Biochemist: A phenylalanine on a loop marks this site on our target, a cupin type-2 domain-containing protein from Planctomycetaceae.

The target sequence, possibly a single domain, is: MSQVSEEVVHGQGYDCFAAGPMESWMRFRLSPPETPLPTRGKYFLRKYLNSDGLEMSINTLPAGREMPFVHRHKENDEIYFVIQGQGQFQAGTDVFDVSEGFFIRLSPEVPRVWRNNSEEPLYYLVIQYRADSCVTGTIQDGERLEDHPIAWREGPEDDAPHGS

The starting minibinder is: SEEEELEALGPLTLEQAVAKLREKGYTDEDIAEFKELVAEMKEALKDKSPEERREQAKAQLMSGAVVPGKNKPASAFGHLFIAAVQ

Predicted complex (target, then binder):
């Protein structure tokens, strides 16, 4: 299936991925060469965004489901961000509730496992990156451009109005 | 411990793995899902050695697979899956 490729736009110096509404994220299939069967509920974006600095996945954990094993990473830090829903997360031996707007950063060696012990889907991002990868942070890496004009369009790119 | 016993499991028949799932409180729906997944994995890995099947079953679970868990030991389903695929 190639429906995912229609969501990808590559421009000059930028790349876009249109994942669509969270309720539709289960349509993506993860088929790495190391696994015999495709899986749903996790989909990596690095190759579509051409992101050499980090990896990111969009994730859906259906109600009542859980990760089957505790794991950790060899080198990358991870950040988890709960977009919507709630669940339970274990980091090391500490167990705590997570919900919409919750962020977790884990050093690679910390064991982790999580579950959705609720009645609704849990939607979250996972970001993997090397510690010390951020050069400056905050607004200090930005610079104002004085000679690049703003070119807003009058309406959305798909504005073909019909009689009002 | 229960976790140590599960980690020490060798190959099981499908029926043996299903019996253990029932002992641990998995529902008939959970068991049907387990059977279907094991059958798909065995077909995909039919030309592989038992050691290769073990490693590939582990990789499958680690790739983002999720399992029924609601207050059940999460490791039981995964360990029994690996044992039954071998």
């Amino acid at each position: 299936m190639s429906q995912v490729s229609e969501e990808v736009v590559h421009g000059q110096g930028y790349d876009c991925f249109a994942a669509g509404p969270m309720e539709s994220w289960m349509r993506f299939r993860l088929s790495p060469p190391e696994t015999p069967l495709p899986t749903r509920g996790k989909y990596f974006l690095r190759k579509y965004l051409n992101s050499d600095g980090l990896e990111m996945s969009i994730n859906t954990l259906p109600a009542g489901r859980e990760m089957p094993f505790v794991h950790r990473h060899k080198e990358n830090d991870e950040i988890y961000f709960v977009i919507q829903g709630q669940g339970q997360f274990q980091a090391g031996t500490d167990v705590f509730d997570v919900s919409e707007g919750f962020f977790i950063r884990l050093s690679p060696e910390v064991p982790r496992v999580w579950r959705n012990n609720s009645e609704e889907p849990l939607y979250y991002l996972v970001i993997q990156y090397r510690a010390d990868s951020c050069v400056t942070g905050t607004i200090q890496d930005g610079e104002r451009l004085e000679d690049h004009p703003i070119a807003w369009r009058e309406g959305p790119e798909d504005d073909a109005p019909h009689g009002s | 411990s229960e976790e140590e016993e599960l980690e020490a499991l060798g190959p099981l028949t499908l029926e043996q793995a299903v019996a253990k799932l029932r002992e641990k409180g998995y529902t008939d729906e959970d068991i049907a899902e387990f059977k279907e997944l094991v059958a798909e994995m065995k077909e995909a890995l039919k030309d592989k050695s038992p050691e290769e099947r073990r490693e590939q079953a582990k990789a499958q679970l680690m790739s983002g697979a999720v399992v029924p868990g609601k207050n059940k030991p999460a490791s039981a389903f995964g360990h029994l899956f690996i044992a039954a695929v071998q």

Structural biologist: All structures and binding outcomes here are computed, not measured. Each step is compared with the reference, the best design so far.

Biochemist: Is M41A an upgrade over the start?

Structural biologist: No, a predicted downgrade. In binder helix 3, Met41 lies against the target's Pro36 and Leu37. Alanine reaches only Leu37, probably leaving this nonpolar patch less well covered.

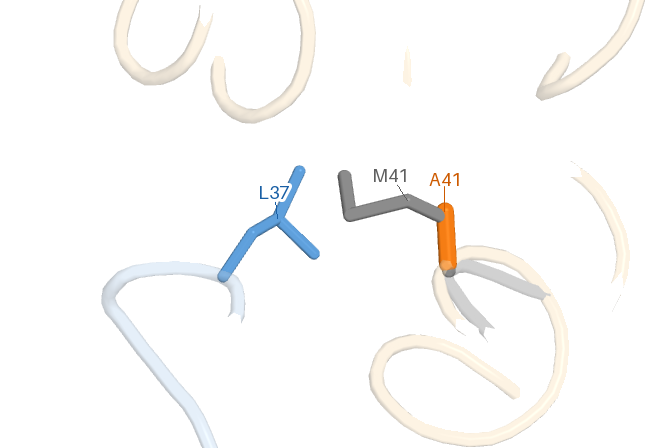
M41A near target Leu37, with the old binder overlaid on the new pose, the old side chain gray, the new orange and target residues blue. Only one of the repeated predictions is pictured each time, with dashes for its possible hydrogen bonds; the description keeps to bonds found in a majority of the models.

Biochemist: Is binding worse or better with G64M?

Structural biologist: Worse, as modelled. The binder's loop residue Gly64 only grazes target Arg40, Lys42 and Met67. Methionine meets target Thr39, but binder Leu61 loses target Pro68, suggesting that the bulk displaces nearby packing.

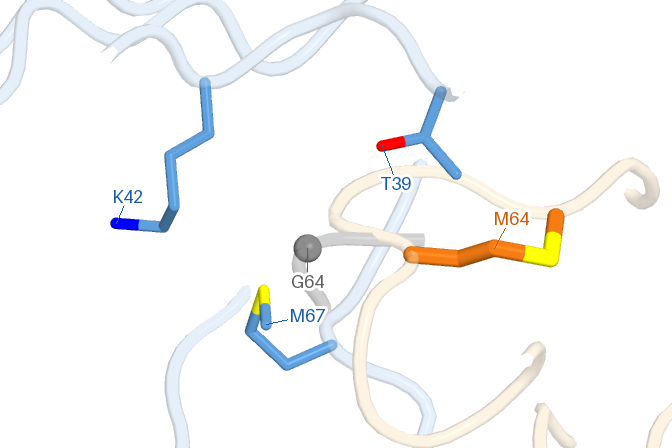
G64M with target Thr39, Lys42 and Met67.

Biochemist: Does L61W leave binding intact?

Structural biologist: No, it impairs predicted binding. Leu61, in binder helix 4, rests on target Pro68 and Phe69. Tryptophan may be too large, but it yields no reliable pose to inspect.

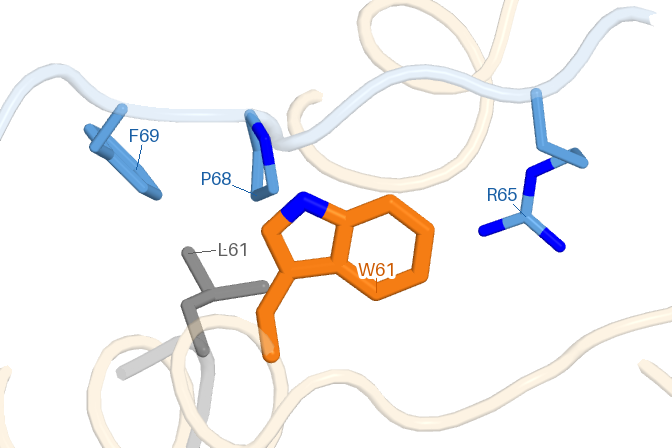
L61W with target Arg65, Pro68 and Phe69.

Biochemist: Is Q60D an upgrade?

Structural biologist: No, a large predicted downgrade. Binder Gln60 contacts target Pro36 and Leu37 and hydrogen-bonds to the latter's backbone. Aspartate is shorter and lacks a side-chain donor, a plausible cause, although its placement is uncertain.

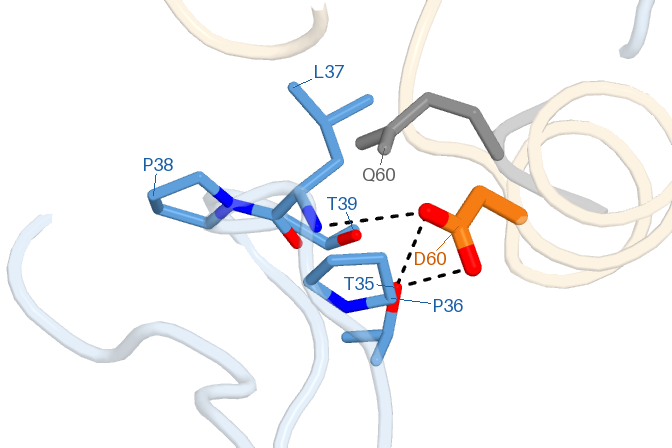
Q60D with the target loop from Thr35 to Thr39.

Biochemist: Is binding worse or better with Q56L?

Structural biologist: Neither; the prediction is about unchanged, so the reference stays. Glutamine and leucine both touch target Pro36 from helix 4, so the amide seems dispensable.

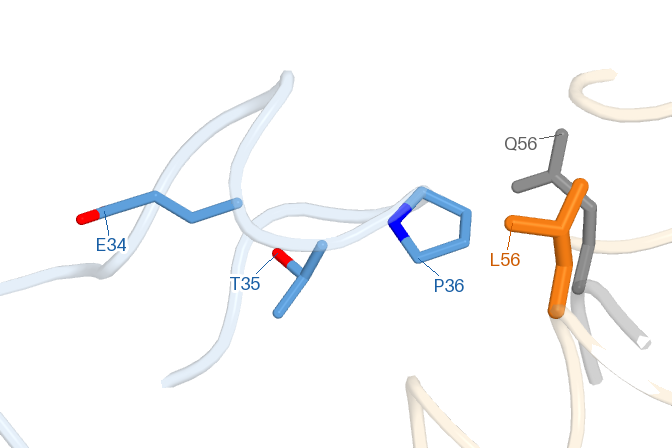
Q56L with target Glu34, Thr35 and Pro36.

Biochemist: Does H79K leave binding intact?

Structural biologist: No, computed binding suffers. His79, in binder helix 5, leans on target Phe69. Lysine finds no lasting partner, and binder Ile82 loses Phe69 too. A ring probably suits that aromatic neighbor better than a flexible, charged chain.

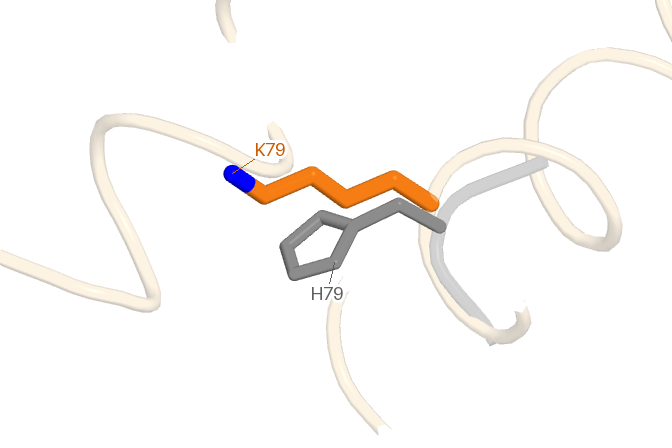
H79K, with the old binder overlaid on the new pose and no target residue close enough to draw.

Biochemist: Is L61Y an upgrade over the reference?

Structural biologist: No, it's predicted to be far worse. Leucine's fit against target Pro68 and Phe69 gives way to an uncertain pose. Taken with tryptophan, this suggests large aromatics fit poorly here.

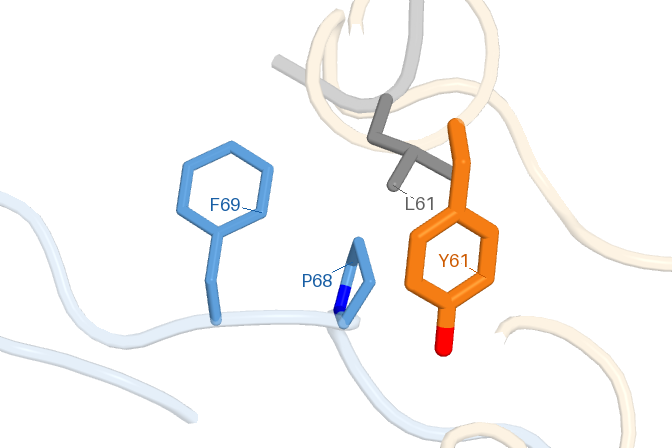
L61Y with target Pro68 and Phe69.

Biochemist: Worse or better with A74R?

Structural biologist: Worse, by prediction. The binder's loop residue Ala74 nestles against target Glu66 and hydrogen-bonds to it through its own backbone. Arginine offers a complementary charge, but no dependable pose emerges to explain the loss.

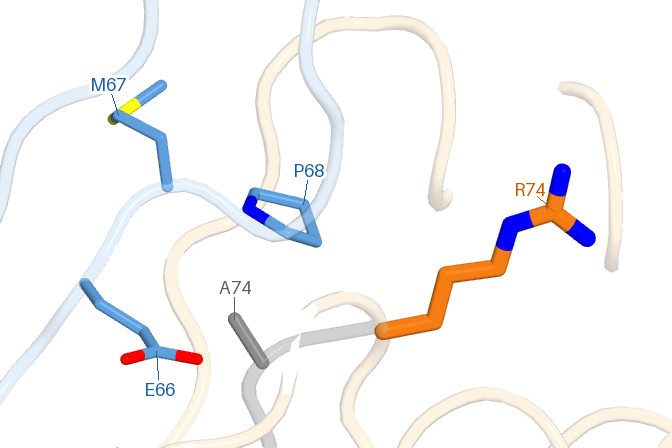
A74R with target Glu66, Met67 and Pro68.

Biochemist: Does G78A leave binding intact?

Structural biologist: Yes, it improves predicted binding and becomes the reference. Binder Gly78 hardly reaches target Phe69, whereas alanine's methyl group settles against it. Alanine may also steady helix 5.

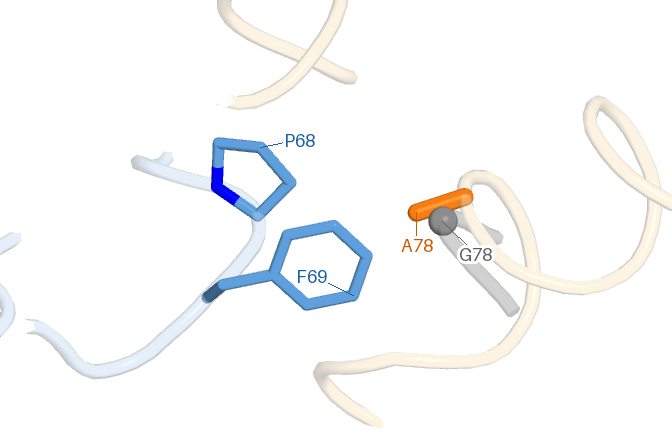
G78A with target Pro68 and Phe69.

Biochemist: Is E40L an upgrade on that?

Structural biologist: Yes, a computed upgrade, and it carries forward. Both side chains contact target Leu37 from helix 3, but leucine is presumably the better hydrophobic partner. Elsewhere, binder Asn71 gains a backbone hydrogen bond with target Gly64, while binder Glu33 loses its salt bridge to target Arg65.

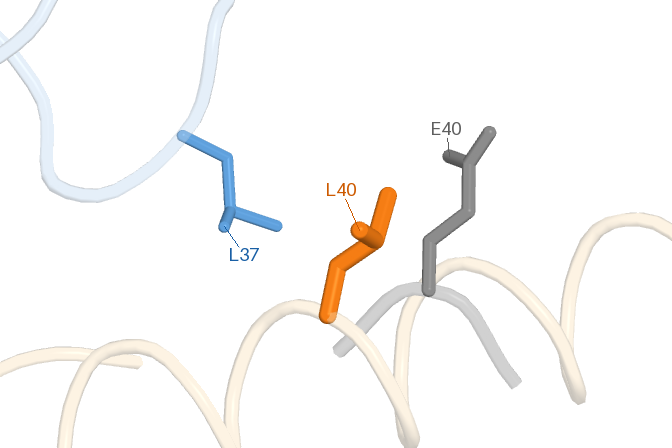
E40L with target Leu37.

Biochemist: Is binding worse or better with A65E?

Structural biologist: Worse, in the model. The binder's Ala65 sits against target Thr39, while glutamate only skims Thr39 and Pro68. In this loop arrangement, its charge apparently goes unpaired. Binder Asn71 also loses its new hydrogen bond.

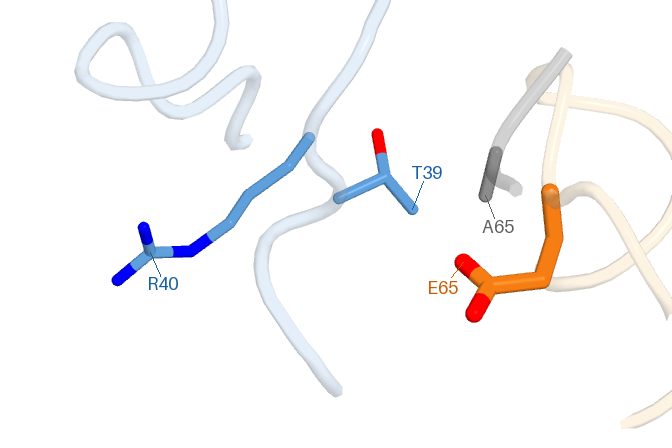
A65E with target Thr39 and Arg40.

Biochemist: Does G64E leave binding intact?

Structural biologist: No, it's expected to weaken it. Glycine brushes target Lys42 and Met67; glutamate brushes Arg40 and Met67 without forming a salt bridge. Binder Gln60 also loses a hydrogen bond to target Thr39. As with methionine, adding a side chain may disturb the loop.

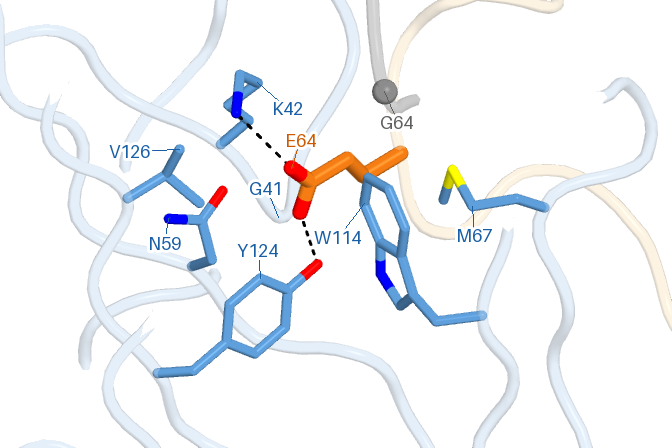
G64E with target residues including Gly41, Lys42 and Met67.

Biochemist: Is L61I an upgrade?

Structural biologist: No, a modelled downgrade. In this reference, leucine touches target Phe69, and isoleucine adds Pro68. However, binder Val66 loses target Pro62 and Arg65, and binder Gln56 loses target Pro36. Branching near the backbone may shift the wider fit.

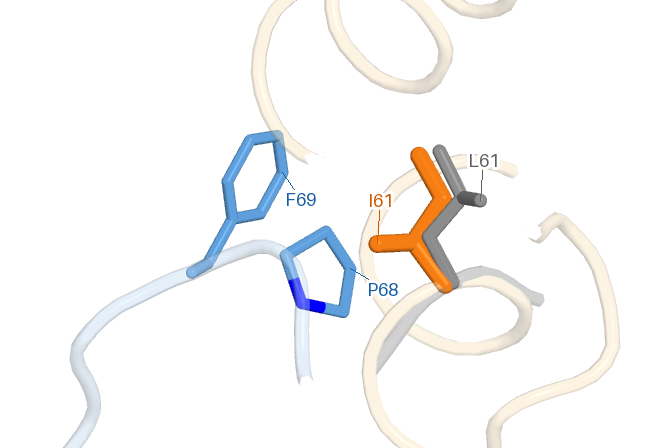
L61I with target Pro68 and Phe69.

Biochemist: Worse or better with N71S?

Structural biologist: Far worse, as predicted. The binder loop loses its hydrogen bond from Asn71 to target Gly64, and neighboring Lys70 loses its salt bridge to target Glu119. That hydrogen bond joins backbones, so asparagine's side chain probably helps indirectly, by shaping the loop.

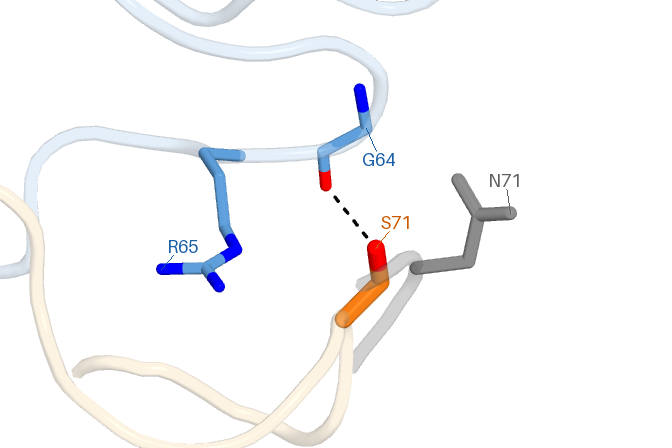
N71S with target Gly64 and Arg65.

Biochemist: Does V66G leave binding intact?

Structural biologist: Yes, and computed binding improves, making this the reference. Valine's packing against target Pro62 and Arg65 is replaced by a hydrogen bond from glycine's backbone to Arg65. Binder Glu33 regains its salt bridge, and binder Ala65 now pairs backbones with target Arg40, although binder Asn71 loses its bond. Glycine's flexibility may let the loop resettle.

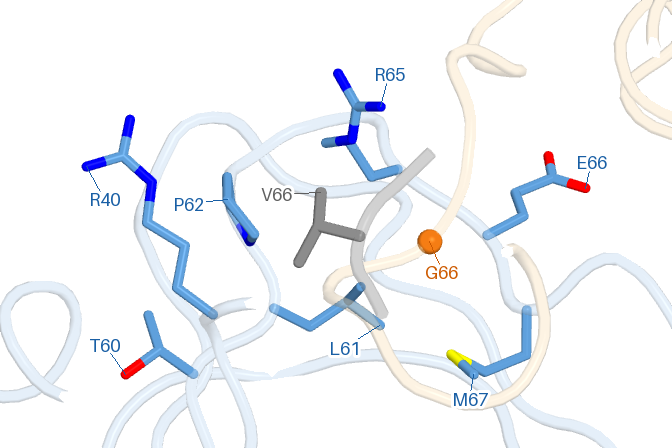
V66G with target residues including Arg40, Pro62 and Arg65.

Biochemist: Is M62N/A65E an upgrade?

Structural biologist: Yes, a predicted upgrade, and both mutations are kept. Binder Asn62 retains methionine's contact with target Phe69 but drops His71. Binder Glu65 keeps alanine's backbone bonds and contact with target Met26, gives up target Pro62, and adds packing and a salt bridge with target Arg40. The resettled loop may give glutamate the partner it lacks in the earlier step, but neither mutation can be credited alone.

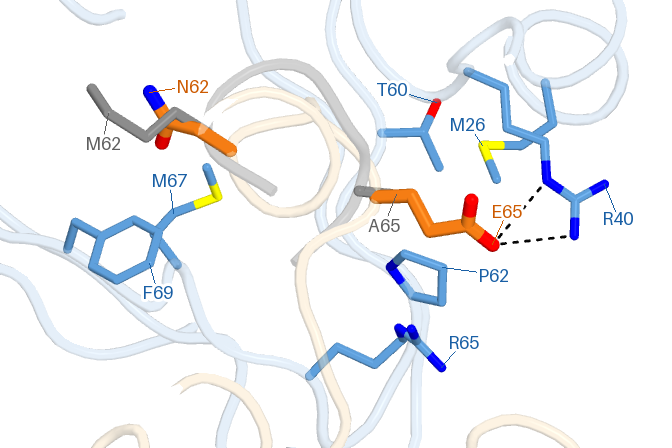
M62N/A65E with target residues including Met26, Arg40 and Phe69.

Biochemist: Is binding worse or better with E65F?

Structural biologist: Worse, by prediction. Phenylalanine keeps the backbone bonds and adds packing with target Pro62 and Arg65, but forfeits the salt bridge to target Arg40. The charge pair seems worth more than the added surface.

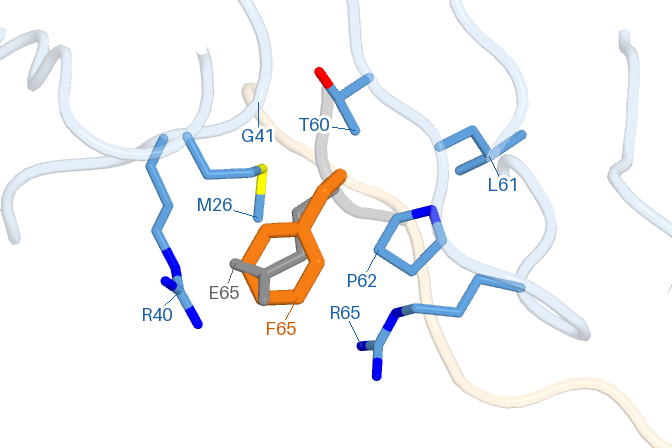
E65F with target residues including Met26, Arg40, Pro62 and Arg65.

Biochemist: Which design is best overall?

Structural biologist: The one carrying E40L/M62N/A65E/V66G/G78A, which has a confidently modelled interface and is predicted to bind far better than the start.

Its sequence is: SEEEELEALGPLTLEQAVAKLREKGYTDEDIAEFKELVALMKEALKDKSPEERREQAKAQLNSGEGVPGKNKPASAFAHLFIAAVQ

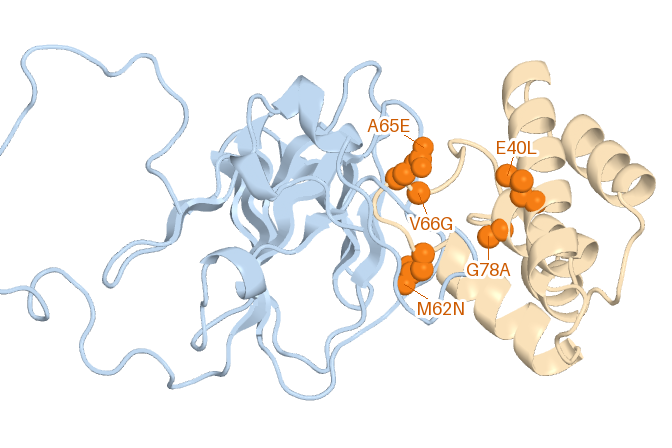
The final complex, with the target pale blue, the binder pale orange and side chains that differ from the start as orange spheres.

Biochemist: So what does this target want from a binder?

Structural biologist: The predictions favor nonpolar cover for target Pro36 and Leu37 from binder Leu40 and Met41, with Gln60 donating hydrogen bonds to the target backbone. Around target Pro68 and Phe69, they favor a small methyl group at binder position 78, alongside Ile82.

In the binder loop, they favor glycine at 64 and 66, and backbone pairing with target Arg40, Gly64 and Glu66. Binder Glu33, Glu65 and Lys70 form salt bridges with target Arg65, Arg40 and Glu119, respectively, though Glu65 is favored only in company with Gly66 and Asn62.

On the binder, they disfavor alanine at 41, aspartate at 60, large aromatics or isoleucine at 61, phenylalanine at 65, serine at 71, arginine at 74 and lysine at 79. Extra local contact tends not to pay when it costs a salt bridge or packing elsewhere.